Substitutions in an antibody Fv against a Bacteroidota nuclear pore complex subunit

The starting design is an antibody Fv that sits across a largely helical face of its target, a nuclear pore complex subunit from Bacteroidota.

Target, possibly a single domain: MEALIIKETNDTPTITFDKENNRFEIKGKSLPENVNSFYEPVLKWLEQYFENPNPKTEFYFNLDYLNTASSKSMLSLLLILESAVTAGHKVEIIWQYLIDDEDMFDVGEEYSQIIKVPFKFESFESED

Starting design: VH: QVQLVQSGGGLVKPGGSLRLSCAASGFTSNIPFESWIRQAPGKGLEWVSDILPPFGIIEYADFVKGRLTISRDNVKNSMYLHMNSLRVEDTAVYYCARGHNDDRVWGQGTLVTVSA VL: EIVMTQSPGTLSLSPGETATLSCRASQMRYGIEYAWYQQRRGQAPRLLIYGAKLRTTDTPDRFRGSGSGTDFILTISRLEPEDFAVYYCQYSYNMKITFGQGTKLEIK

Predicted structure:
Amino acid sequence: MEALIIKETNDTPTITFDKENNRFEIKGKSLPENVNSFYEPVLKWLEQYFENPNPKTEFYFNLDYLNTASSKSMLSLLLILESAVTAGHKVEIIWQYLIDDEDMFDVGEEYSQIIKVPFKFESFESED
Amino acid sequence: QVQLVQSGGGLVKPGGSLRLSCAASGFTSNIPFESWIRQAPGKGLEWVSDILPPFGIIEYADFVKGRLTISRDNVKNSMYLHMNSLRVEDTAVYYCARGHNDDRVWGQGTLVTVSA
Amino acid sequence: EIVMTQSPGTLSLSPGETATLSCRASQMRYGIEYAWYQQRRGQAPRLLIYGAKLRTTDTPDRFRGSGSGTDFILTISRLEPEDFAVYYCQYSYNMKITFGQGTKLEIK
């Protein structure tokens, strides 16, 4: 299965979904002009991946910002992960956030109260 | 015990308006995932709308076309269905539901009758 | 959009028998949540099965969900009088819900 690699822009995150190397990451800011056009291929890739997933899948979320429209697409993505867990696949979410970013921690916690996938919260410090 | 108690139904003429209420109690989750589903007499279940306010999510079935709107009062822990421009085909029992997967709970249903 | 088709429309059986109810989706999508609901006369629907095969805590062992792809089956073993009701399958995809048209399980 070919990896999905999307390079970040000022308004869109980096997407790195790579089955062969077992790497699944969304990083950066999400405020695309057309949210559906940006996320449609991401959701489709995940649907195909979970037809024959790796034995364990760890999804890393390292977001700086998430606008309201993106929050809906992100929930759709997380519901695909939940469907995989319900089907018996081993999936875990690692929600990464800057230690001072209370807003992004709260976003992750709100998702974790709804989405029945194991969440692990990891803070980190800015290099600056 | 968790429960959803519904009110606000009744008889209305075509073009009229009603507001349905769904009051929740006994739930331990603070993040509501709530729905309206309807059932016309002798017919099957039909989804109307979903609400999840923390994420700005409100979804409607295509047939709604802005005539029915969902809202929530977090203080009263209540959900509403605002019904406008009602048509005879909107005659149904309206159910509210809350929860996700194993946690899903239904209200008792509220009859709306739209008749000239 | 995904259309849900249930069969049969009506199933007439006696207590103690086994019922087999079918639900077919018009297309396959991973990420769809499948469920089965029971509705007894005069009552609200009740969730029996979610995730295609997982029983709720209130669902007796005689209710069994199975299937894959676009074809899903609810099997009810050793039918009891309270099992004679209408059954709906449900798909949930991207926060939108679709119900099948229902199967009426009636006493012979």

Numbering runs sequentially along each chain, not by an antibody scheme, and binder residues are marked VH or VL. VH I31, L52, F55 and I57 cover a patch formed by target K72, L75, E110, Y111, Q113 and I114. VH H100 hydrogen-bonds to target E82, and VL Y30 lies against target E47, F50, S83 and A84. Salt bridges join VH E59 to target K72, VH D103 to target K116, and VL R29 to target E47.

Every structure and effect on binding here comes from computation, not experiment. Each variant is compared with the parent, the best design so far.

1. Q: What is the call on VH E59Q with VH D103Q: keep, cut or indifferent? A: Cut; predicted binding worsens. In CDR-H2, VH Q59 hydrogen-bonds to target K72 in place of a salt bridge, and in CDR-H3, VH Q103 only grazes target K116. The VL R29 bridge also disappears. Removing charges opposite the target's lysines is the likely cost, though neither substitution is tested alone.

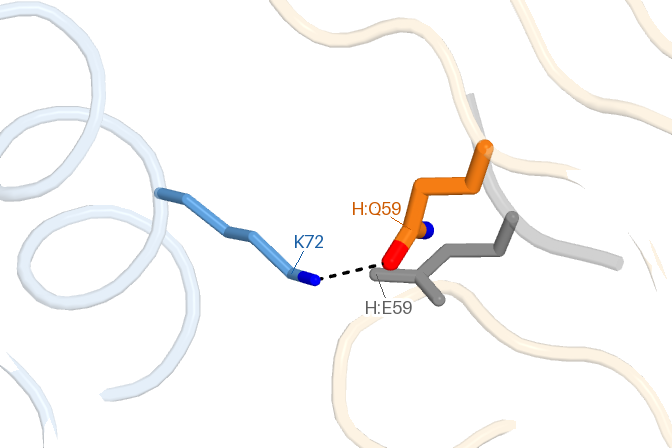
VH E59Q beside target K72, with the old side chain gray, the new one orange and the target blue. Each close-up shows one of several predicted models, with close polar atoms joined by dashes; some don't hold up in repeat predictions, and the text doesn't count them.

2. Q: Is VH H100Y with VL R29K bad news for binding? A: Yes, modelled binding suffers. The CDR-H3 tyrosine rests against target I114, giving up the histidine's hydrogen bond to target E82. In CDR-L1, the shorter lysine loses arginine's bridge to target E47. VH L52 and D103 also lose their contacts, and a new hydrogen bond from the VL G31 backbone to target S83 apparently cannot compensate.

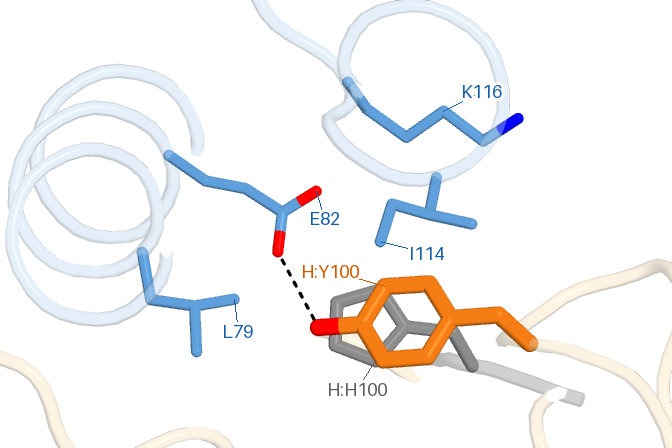
VH H100Y with target L79, E82, I114 and K116.

3. Q: Does VL R29Q improve complementarity with the target? A: No, predicted binding is about the same, and the parent stays. Glutamine only brushes target E47, where arginine forms a salt bridge. This suggests that the bridge contributes little, and that its loss alone does not explain the preceding results.

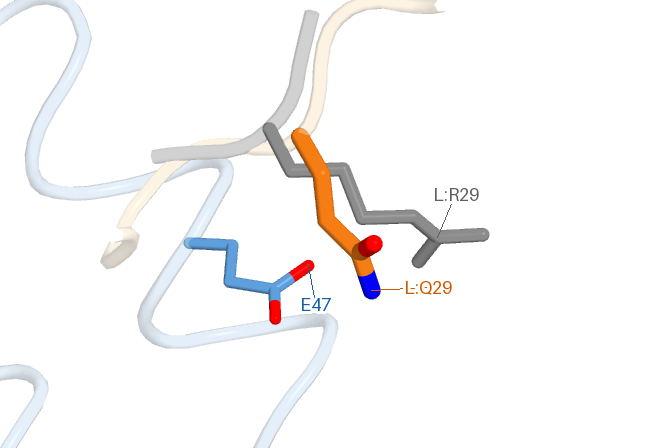
VL R29Q beside target E47.

4. Q: Keep, cut or indifferent: VH P54F with VH F55M? A: Indifferent; computed binding is flat, so neither is retained. In CDR-H2, the new VH F54 meets target V107 and E110, while VH M55 keeps target Y111 but releases E110 and I114. VH N30 gains target Q113 and VH D102 bridges to target K116, but VH I31 leaves target Q113 and I114. Gains and losses plausibly cancel.

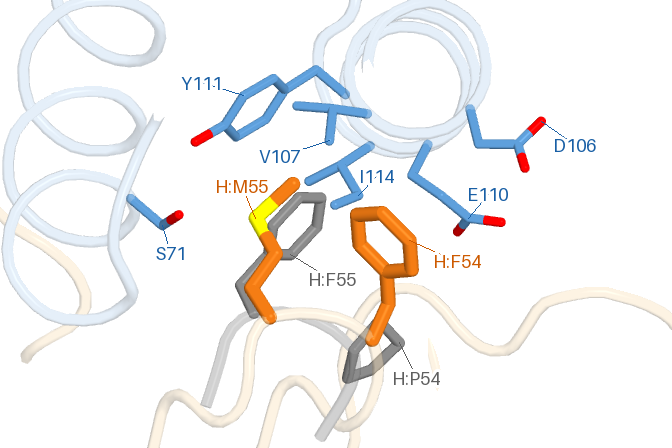
VH P54F and F55M with target residues including V107, E110, Y111 and I114.

5. Q: Does VH L52K with VH P54T spell trouble? A: Yes, binding is predicted to weaken. VH K52 still lies against target I114, and VH T54 meets target E110 more fully than proline does. However, VH I31 loses target Q113 and I114, and the VL R29 bridge breaks. Placing a charge beside a nonpolar isoleucine may be costly, but its effect cannot be separated from that of removing the loop's rigid proline.

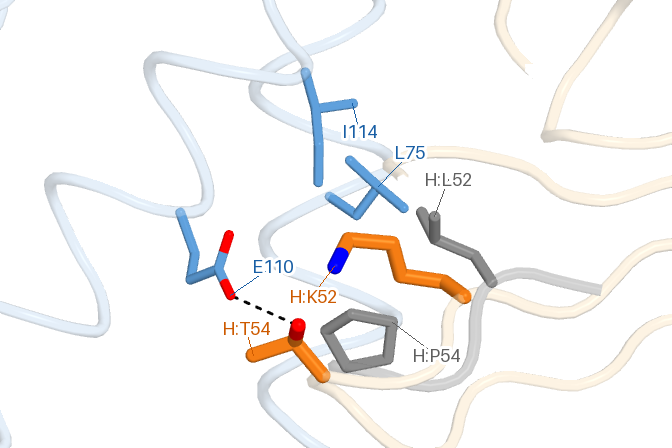
VH L52K and P54T with target L75, E110 and I114.

6. Q: Does VH I57R with VL G51I make a better fit? A: No, predicted binding is far worse. In the parent, VH I57 rests against target K72 and L75, and VL G51 in CDR-L2 skims target T86. The variant cannot be placed reliably, so its contacts are unknown. Arginine might repel the target lysine, or isoleucine might strain a loop suited to glycine.

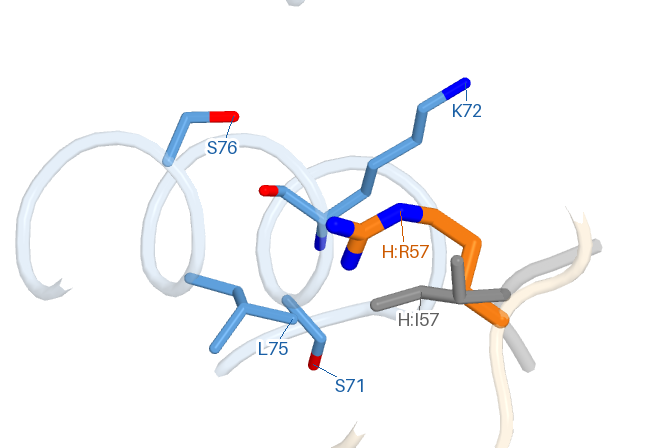
VH I57R, overlaid on the parent's pose, with target S71, K72, L75 and S76.

7. Q: What is the call on VL I32V? A: Indifferent; modelled binding holds level, and the parent stands. This CDR-L1 position goes from grazing target S83 to hydrogen-bonding with it through the backbone, while VL Y30 stops resting against target A84. The smaller side chain may let the loop settle differently without net benefit.

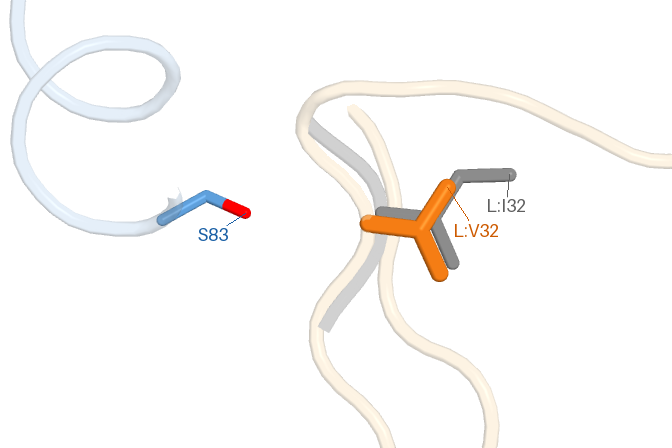
VL I32V beside target S83.

8. Q: Is VH I57F with VL G31L bad news? A: No, the prediction is neutral, and neither carries forward. VH F57 keeps target K72 but loses L75. VL L31 reaches target F50, whereas glycine only skims target I80 and S83, but VL Y30 loses its packing against target F50 and A84. VH F33 and P54 gain nonpolar contacts as VH I31 loses target Q113. The added bulk seems mainly to redistribute contact.

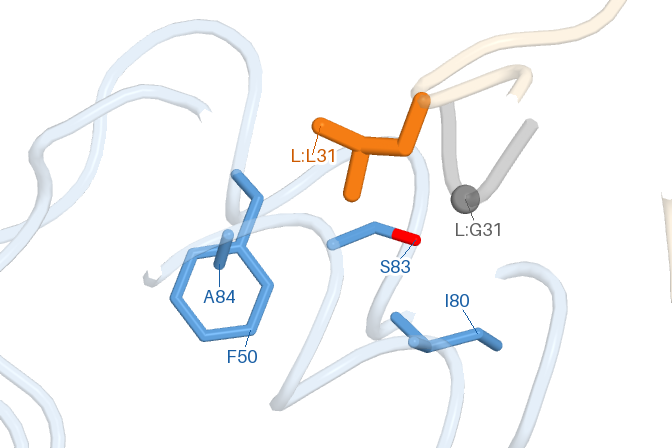
VL G31L with target F50, I80, S83 and A84.

9. Q: Does VH G56V improve complementarity? A: No, computed binding is essentially unchanged, so glycine stays. Valine in CDR-H2 settles against target T68, which glycine hardly reaches, and VL L54 picks up target T86. These added contacts do not explain the flat result.

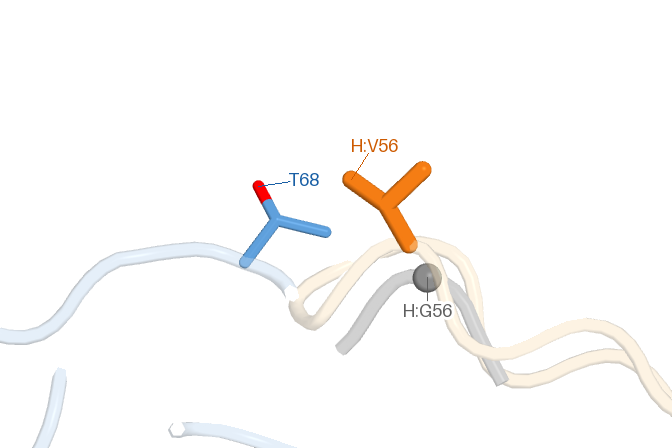
VH G56V beside target T68.

10. Q: Keep, cut or indifferent: VL Y93D? A: Indifferent; expected binding is flat, and the parent remains. The CDR-L3 tyrosine leans on target E47 and hydrogen-bonds to it, while aspartate finds no lasting partner. VL Y30 gains a hydrogen bond to the backbone of target F50. Either that compensates, or polar contact with target E47 matters little, as VL R29Q also suggests.

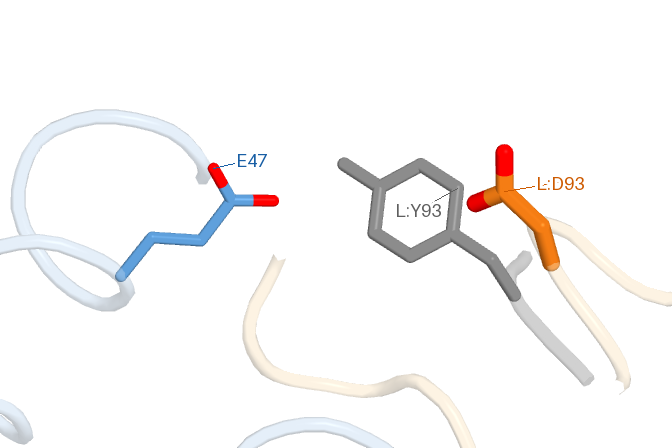
VL Y93D beside target E47.

11. Q: Is VL Y30F bad news for binding? A: No, good news: predicted binding rises, and this becomes the parent. Removing the hydroxyl costs a hydrogen bond to the backbone of target A84, but the ring keeps target E47, F50, S83 and A84 and adds I80. The VL G31 backbone also bonds to target S83. This largely nonpolar patch probably suits a ring with no hydroxyl to strip of water.

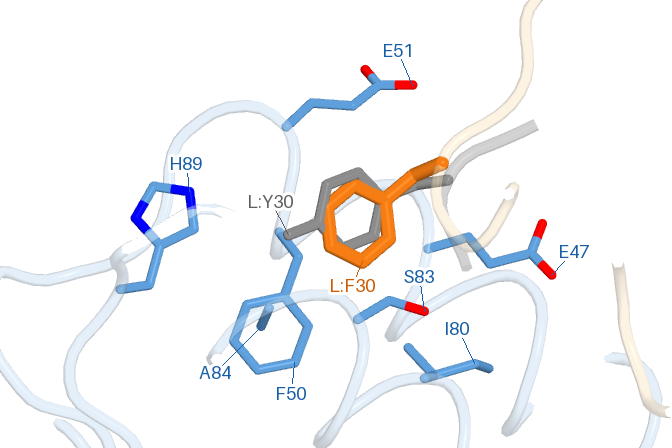
VL Y30F with target residues including E47, F50, I80, S83 and A84.

12. Q: Does VL I32V improve the fit of this parent? A: No, modelled binding worsens, so isoleucine stays. Here isoleucine has no persistent target contact and valine merely brushes target S83, which leaves the loss unexplained. The same substitution is neutral alongside VL Y30, so its effect may depend on how the surrounding loop sits.

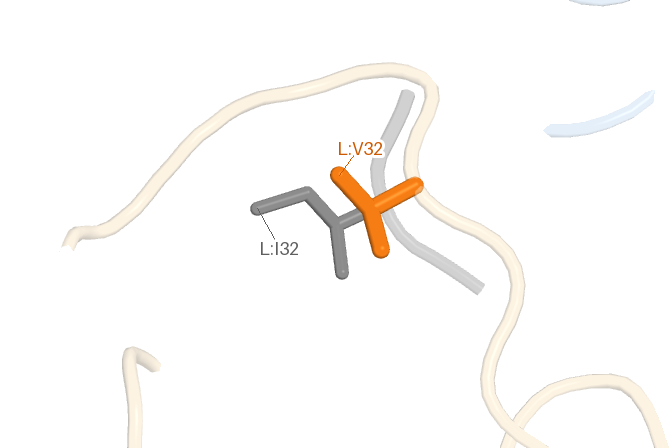
VL I32V, with no target residue near enough to draw.

13. Q: What is the call on VL E33T? A: Indifferent; predicted binding hardly moves, and glutamate stays. In CDR-L1, threonine still touches target S83 but lacks the hydrogen bond that glutamate makes to it in the parent. That bond appears dispensable, perhaps because water can satisfy the serine equally well.

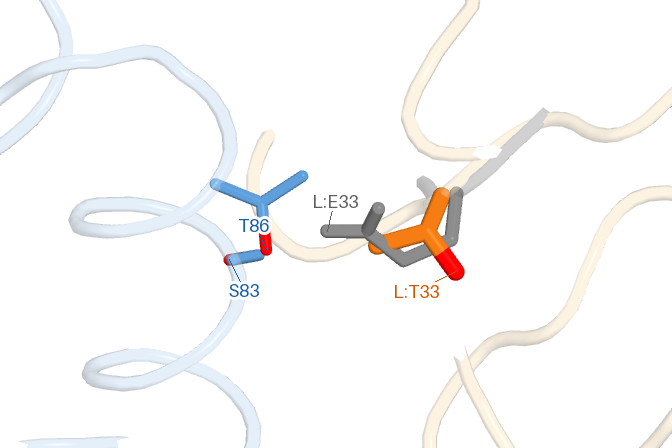
VL E33T with target S83 and T86.

14. Q: Does VH N101R with VL M95F spell trouble? A: No, computed binding improves, and both are kept. In CDR-H3, asparagine's hydrogen bond to target E82 becomes a salt bridge, and arginine also lies along target E82 and T86, hydrogen-bonding to the latter. In CDR-L3, phenylalanine keeps methionine's contacts with target K72 and L75 and adds S76 and L79. VH F33 gains target L75, while VH I31 leaves target E110, Q113 and I114. Charge pairing and broader nonpolar coverage could each help, but neither is isolated.

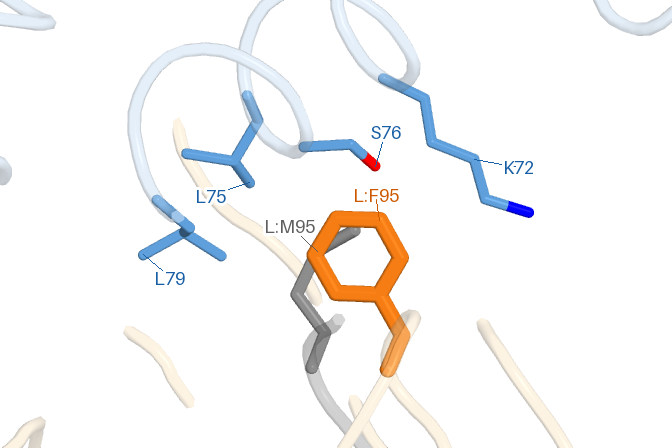
VL M95F with target K72, L75, S76 and L79.

The best design overall carries VH N101R, VL Y30F and VL M95F. It is predicted to bind far better than the starting design, and its interface is modelled with confidence.

Final design: VH: QVQLVQSGGGLVKPGGSLRLSCAASGFTSNIPFESWIRQAPGKGLEWVSDILPPFGIIEYADFVKGRLTISRDNVKNSMYLHMNSLRVEDTAVYYCARGHRDDRVWGQGTLVTVSA VL: EIVMTQSPGTLSLSPGETATLSCRASQMRFGIEYAWYQQRRGQAPRLLIYGAKLRTTDTPDRFRGSGSGTDFILTISRLEPEDFAVYYCQYSYNFKITFGQGTKLEIK

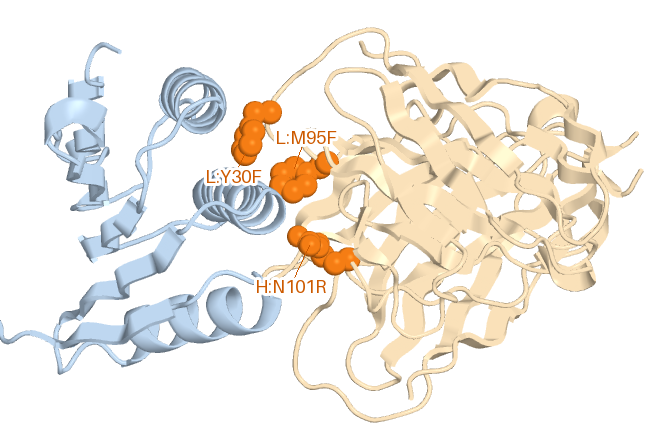
The final complex, with the target pale blue, the binder pale orange and the substituted side chains as orange spheres.

The predictions favor aromatic rings on this target's nonpolar helical surfaces. The clearest case is phenylalanine over tyrosine at VL 30, against target F50, I80 and A84. Phenylalanine at VL 95, over target L75 and L79, is favored jointly with a long, positive arginine at VH 101, reaching target E82 and T86. Around them, the models support an acid at VH 59 for target K72 and a hydrogen-bonding histidine at VH 100 for target E82. Nonpolar VH F33 and P53 cover target L75 and I114 in the final pose, with VH L52 and I57 alongside target K72.

The predictions argue against neutralizing VH E59 and D103 together, pairing VH H100Y with VL R29K, and shortening VL I32 once VL F30 is present. Positive charges at VH 52 and 57 are suspect, as are their companion substitutions VH P54T and VL G51I, since each is tested only in a pair. Individual polar contacts to target E47 appear expendable, and extra bulk at VH 56 brings no predicted gain.